Q: A cysteine, the only one in the target, lies on a strand at the site this antibody Fv faces. The target is ribosome hibernation promoting factor from Planctomycetota.

Its sequence is: MQVIVSARHGQLSAATQERVTEKVEKLRRFFDRITRIEVTVNLENREAPNVEVCVSAEHTSDFVASDTGELSAALDSVIHKLEQQLRKHKEKIQDGHRKPGRKQLEPPSVGDTGDDGEAEQ

The starting Fv is: VH: QVQLVQSGAEVKKPGASVKVSCKASGYTFTSSIMNWMRQAPGQGLEWMGWIHAKNGDTTYADKFQGRVTFTLDTSISTAYMELSRLRSDDTAVYYCARGGDVFGVNVIDYWGQGTLVTVSS VL: DVVMTQSPLSLPVTLGQPASISCRSSQSLVTRFGKRLLHWYLQKPGQSPQLLIYLASNRYSGVPDRFSGSGSGTDFTLKISRVEAEDVGVYYCMQNPHLPFTFGQGTKLEIK

How should I read the comparisons?

A: Every structure and binding effect here is predicted, and none is measured. Each step makes one or more swaps in the parent, the best design so far. Antibody residues carry VH or VL, and bare residues belong to the target. Numbering runs sequentially along each chain, not by an antibody scheme.

Q: In CDR-L3, VL P97 hydrogen-bonds to R36 through its backbone. Is predicted binding better after VL P97M, or not?

A: Better, yes, by a wide margin, and this becomes the parent. Methionine keeps the backbone bond and also rests against R36, while VL N96 gains a hydrogen bond to Q2. The longer side chain probably covers arginine's hydrocarbon stem, and removing proline may let the loop adjust.

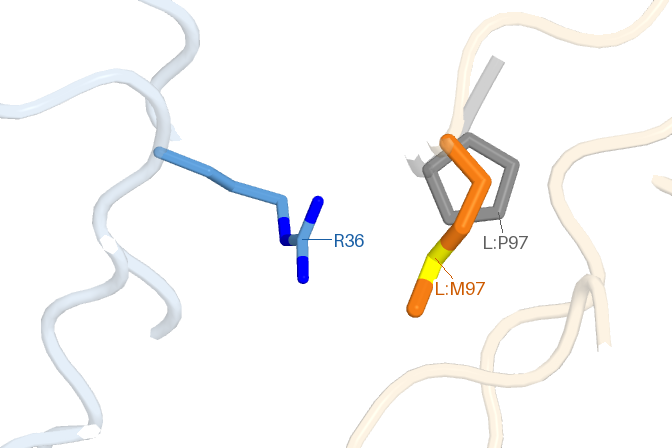
VL P97M beside R36, with the old side chain gray, the new one orange and target residues blue. Each close-up shows one of several predicted models, with close polar atoms joined by dashes; the description keeps to bonds found in a majority of the models.

Q: VL K35, in CDR-L1, only grazes I4, S6 and E38. In the model, does VL K35F tighten or loosen the complex?

A: It loosens the modelled complex. The ring settles against those same residues, but VL L37 loses its contact with I4. The added bulk may displace a useful neighbour, and a positive charge near E38 is gone too.

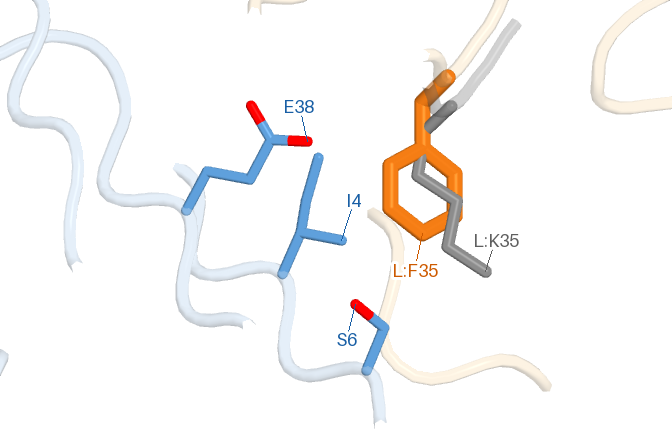
VL K35F with target I4, S6 and E38.

Q: VH H52, in CDR-H2, hydrogen-bonds to the backbone of M1. Is the interaction likely to be reinforced by VH H52V?

A: No, likely undermined. Valine makes no lasting contact with the target. It is short and has no polar side-chain group, so the missing bond to the target's N-terminal residue is the probable cost.

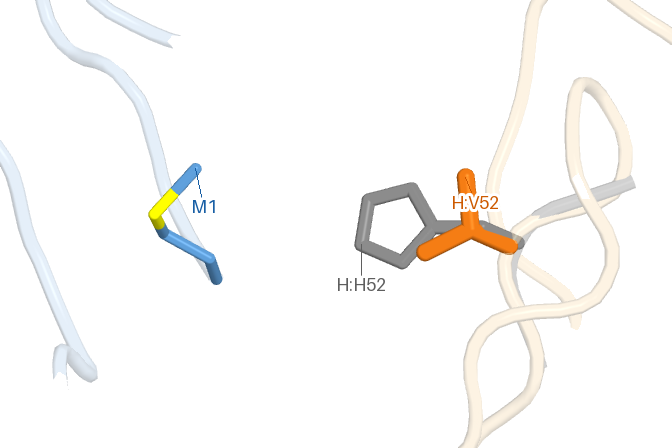
VH H52V near target M1.

Q: VH V105 in CDR-H3 and VL L37 in CDR-L1 both lean on I4. Is VH V105I/VL L37I a predicted gain, loss or neutral for binding?

A: A large predicted loss. VH I105 still lies against I4, whereas VL I37 hardly reaches it. Packing around I4 may be sensitive to side-chain shape, though neither swap can be blamed separately.

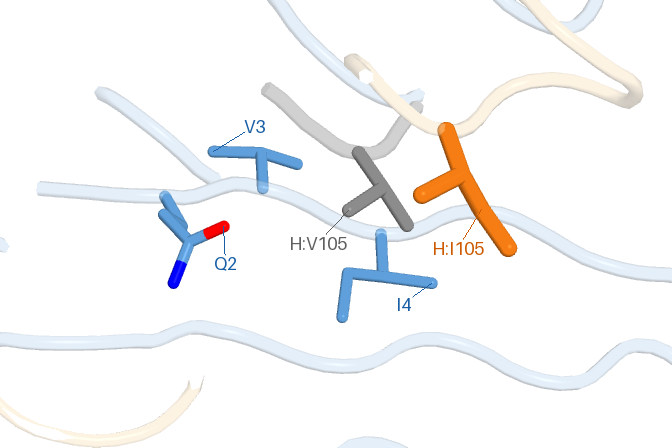
VH V105I with target Q2, V3 and I4.

Q: VH F103 in CDR-H3 brushes I4 and V5, and VL L99 in CDR-L3 sits against T35. Is the Fv expected to bind better with VH F103S/VL L99F?

A: Yes, better in the prediction, and both swaps carry forward. VH S103 just skims V5, VL F99 stays against T35, and VL N96 loses its bond to Q2. The ring may cover T35 more fully, or serine may relieve an underused greasy position. The contacts don't settle which swap helps.

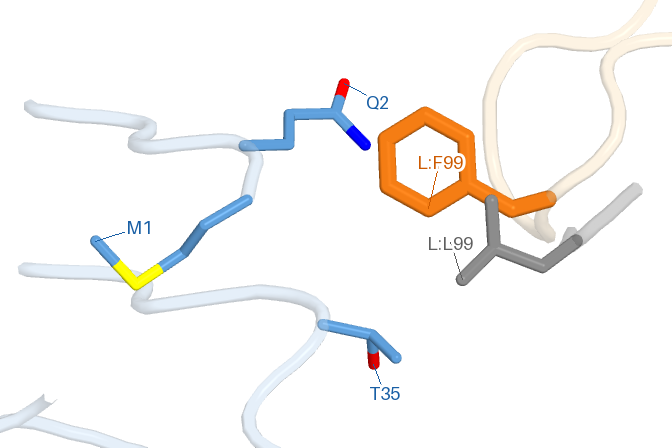
VL L99F with target M1, Q2 and T35.

Q: VL T31, in CDR-L1, both hydrogen-bonds to E38 and presses against it. Is VL T31S predicted to improve on the parent?

A: No, it is a big move backward. Serine keeps the hydrogen bond but loses the packing. That suggests threonine's methyl group matters, perhaps by filling space and steadying the hydroxyl.

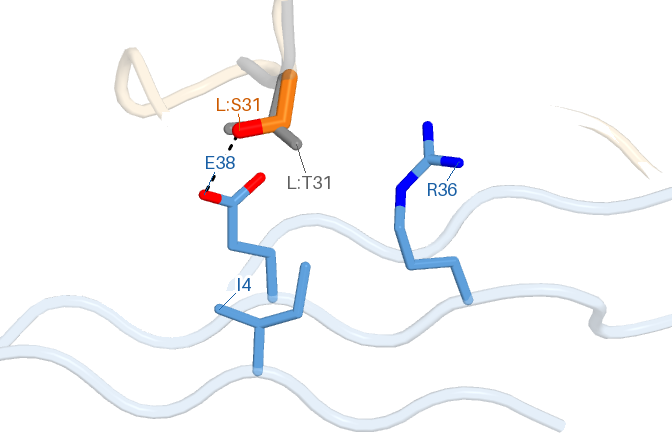
VL T31S with target I4, R36 and E38.

Q: In the same loop, VL F33 lies across E38, V39, T40, E52, V53 and the cysteine, C54, with its backbone hydrogen-bonded to E38. Is predicted binding better after VL F33L, or not?

A: Not. It's predicted to be much worse. Leucine loses T40 and V53, and its backbone bonds to R8 instead of E38. VL R32 also loses its backbone bond to E38. A broad, flat ring seems to fit these strands in a way a branched chain cannot.

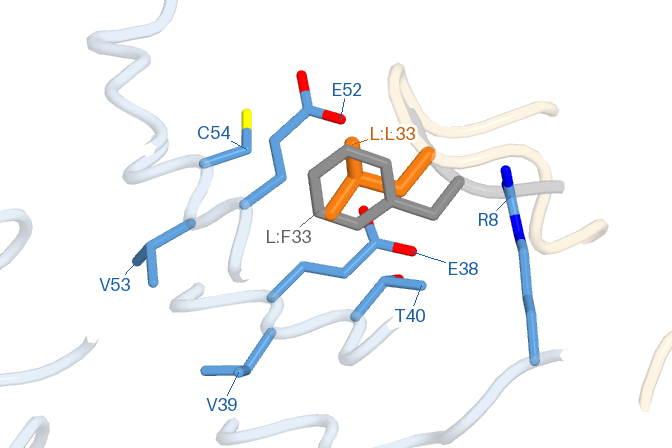
VL F33L with target R8, E38, V39, T40, E52, V53 and C54.

Q: Back at VL T31, with its hydrogen bond and packing against E38, does VL T31I tighten or loosen the modelled complex?

A: It loosens it greatly in the model. Isoleucine touches I4, R36 and E38, and VL R32 gains a salt bridge with E52. However, the hydroxyl's bond to E38 disappears, as does the one from the VL F33 backbone. Extra nonpolar contact apparently cannot replace them.

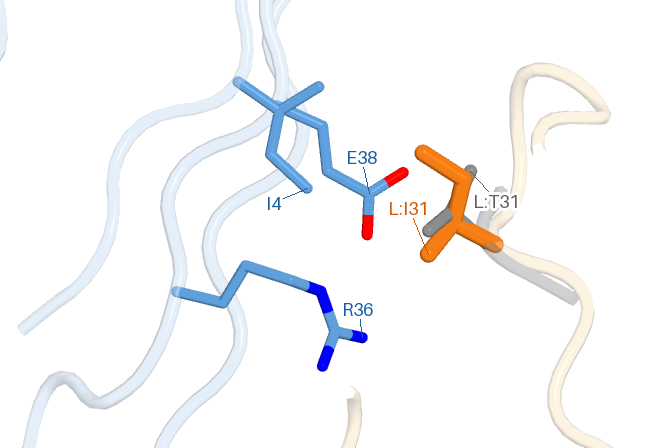
VL T31I with target I4, R36 and E38.

Q: VH D57 in CDR-H2 forms a salt bridge with R28, on a helix, and VH G104 in CDR-H3 bonds backbone to backbone with V5. Is VH D57S/G104D likely to reinforce the interaction?

A: No, it likely undermines it. VH S57 offers R28 a hydrogen bond in place of the charge pair. VH D104 loses the backbone bond and only skirts V3, I4, V5, S6 and Q17. Glycine may allow a close approach to that strand, but either swap could be responsible.

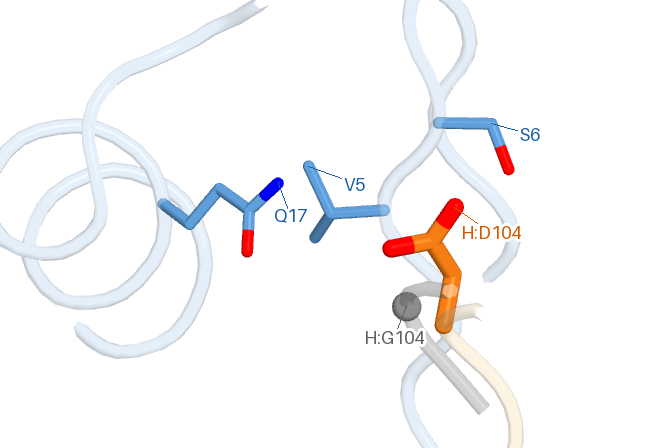
VH G104D with target V5, S6 and Q17.

Q: VL R32, in CDR-L1, touches C54 and V64 and bonds to E38 through its backbone. Would you label VL R32P a gain, loss or neutral for predicted binding?

A: Neutral, so the parent stays. Proline retains C54 but gives up V64 and the E38 bond, while VL F101 comes against Q2. That new contact may offset the losses, or the arginine may contribute little.

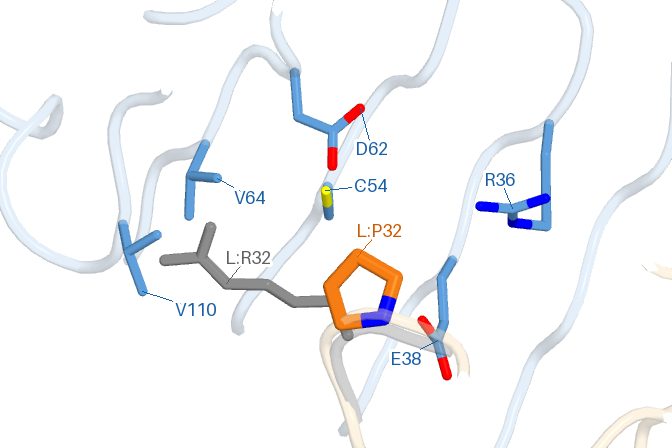
VL R32P with target residues including R36, E38, C54 and V64.

Q: VL K35 makes only glancing contact with I4, S6 and E38. Is the Fv expected to bind better with VL K35Y?

A: No, far worse by prediction. Tyrosine lies against I4 and S6, and VL T31 picks up R36, but VL F33 loses V53. As with phenylalanine, a ring here seems to make its contacts at a neighbour's expense.

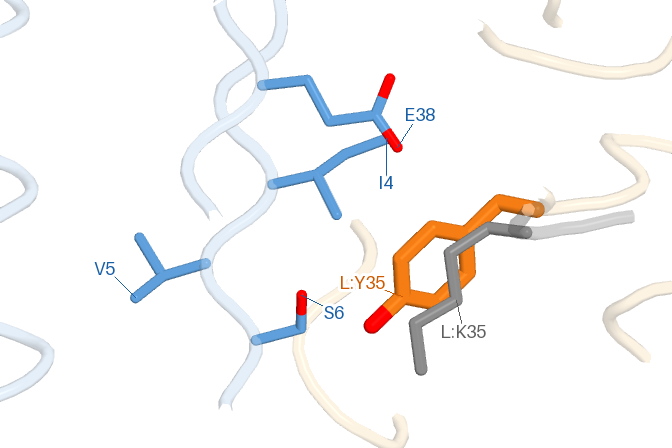
VL K35Y with target I4, V5, S6 and E38.

Q: VL T31K puts a positive charge where threonine touches and hydrogen-bonds to E38. Is it a predicted improvement on the parent?

A: No, a major setback. The variant has no reliably predicted placement on the target, so its contacts are unknown. Lysine might seem to suit a glutamate, but it is plausibly too long for this spot.

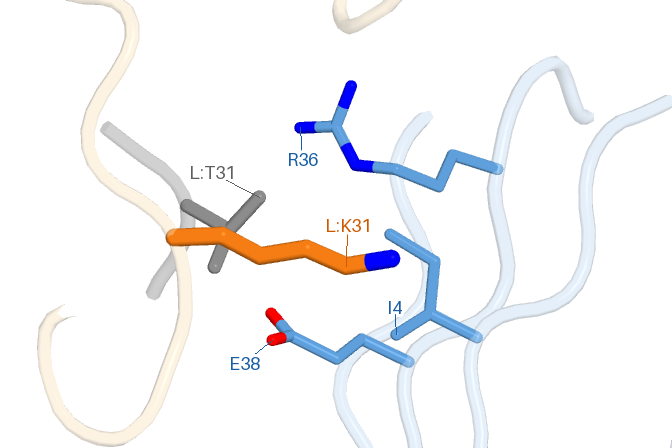
VL T31K laid onto the parent's pose, with target I4, R36 and E38.

Q: VL F33 spans E38 to T40 and E52 to C54. Is predicted binding better after VL F33H, or not?

A: Not. It's predicted to be far worse. Histidine keeps the backbone bond to E38 and adds hydrogen bonds to T40 and E52, while VL R32 gains a salt bridge with E52. Yet contact with V39, V53 and C54 is lost. Broad nonpolar coverage appears to be worth more here than added polar bonds.

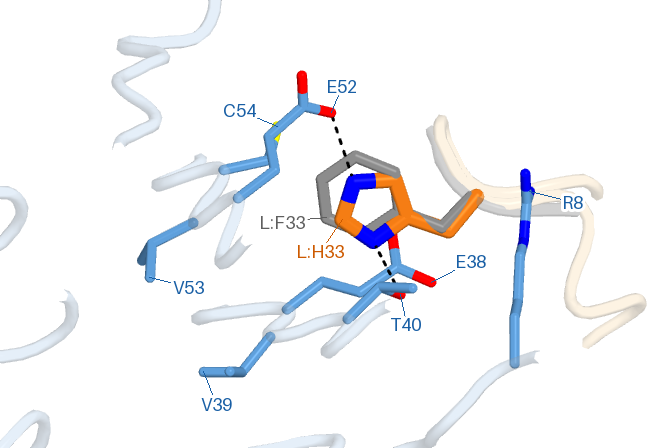
VL F33H with target R8, E38, V39, T40, E52, V53 and C54.

Q: VH I33, in CDR-H1, has no consistent contact with the target. In the model, does VH I33Y tighten or loosen the complex?

A: It tightens the modelled complex and becomes the parent. Tyrosine hydrogen-bonds to the backbone of M1, and VH D57 now does so too. Its length and polar tip probably bridge a gap that isoleucine cannot.

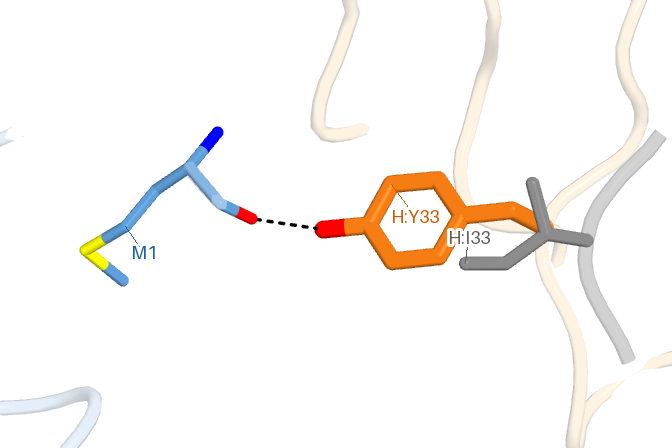
VH I33Y near target M1.

Q: VL F99 rests on T35. Is the interaction likely to be reinforced by VL F99V?

A: No, likely undermined. Valine loses steady contact with the target, and the bond from VH D57 to M1 goes as well. Leucine and phenylalanine both reach T35, so valine is presumably too short.

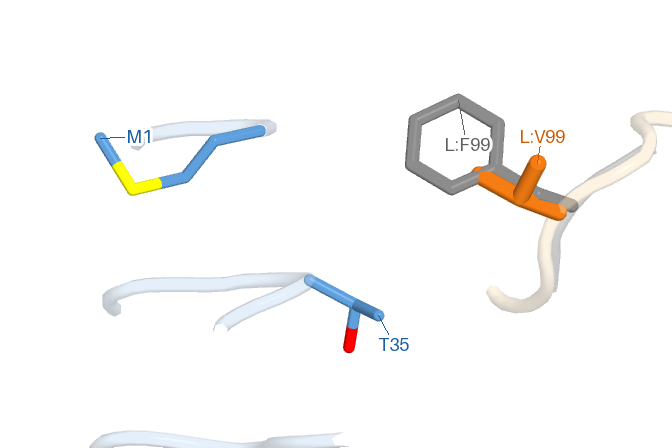
VL F99V with target M1 and T35.

Q: VL F33P replaces the ring covering the strands around E38 and C54. Is that a gain, loss or neutral for predicted binding?

A: A heavy loss. Proline packs only against E38, and its backbone bond goes to R8 instead. VL R32 loses its bond to E38, though VL K35 gains contact with I4. Proline lacks both the aromatic surface and a backbone NH, which probably explains the result.

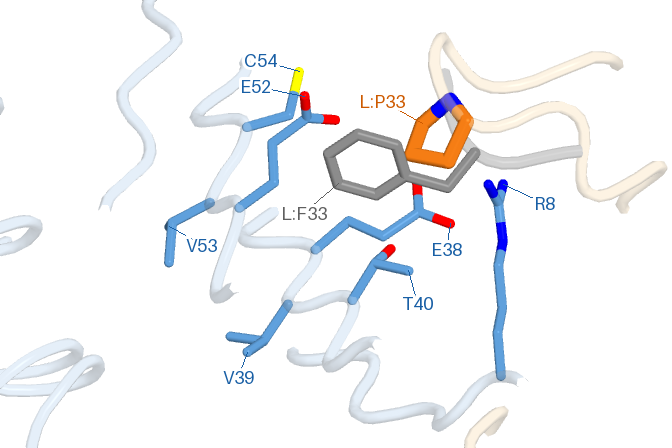
VL F33P with target R8, E38, V39, T40, E52, V53 and C54.

Q: Which design ranks best overall?

A: The one carrying VH I33Y/F103S and VL P97M/L99F. It is predicted to bind far better than the start, and its interface is modelled with confidence.

Its sequence is: VH: QVQLVQSGAEVKKPGASVKVSCKASGYTFTSSYMNWMRQAPGQGLEWMGWIHAKNGDTTYADKFQGRVTFTLDTSISTAYMELSRLRSDDTAVYYCARGGDVSGVNVIDYWGQGTLVTVSS VL: DVVMTQSPLSLPVTLGQPASISCRSSQSLVTRFGKRLLHWYLQKPGQSPQLLIYLASNRYSGVPDRFSGSGSGTDFTLKISRVEAEDVGVYYCMQNMHFPFTFGQGTKLEIK

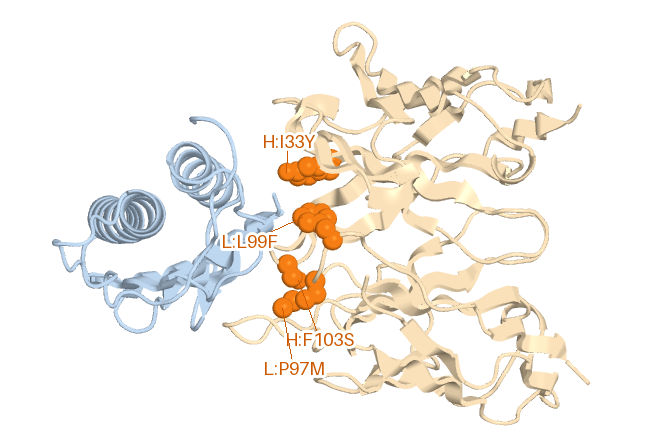
The whole final complex, with the target pale blue, the Fv pale orange and side chains that differ from the start as orange spheres.

Q: What does this target want from a binder?

A: The predictions favor a closely fitted CDR-L1 on the target's strands. VL F33 supplies a broad nonpolar ring reaching from E38 to C54, and VL T31 combines a hydroxyl with compact packing at E38. Every replacement tried at either position fares much worse, whereas VL R32 between them tolerates proline.

In CDR-L3, they favor nonpolar side chains with reach: VL M97 against R36 and VL F99 against T35. The M1 backbone suits hydrogen-bonding side chains, with tyrosine preferred to isoleucine at VH 33 and histidine to valine at VH 52. They also support keeping acidic VH D57 opposite R28, tiny VH G104 beside V5, and aliphatic VH V105 and VL L37 around I4, although that evidence comes from paired swaps.

They argue against aromatic rings at VL 35, a short side chain at VL 99, and new contacts bought by disturbing the fit of CDR-L1 over E38 and its neighbours.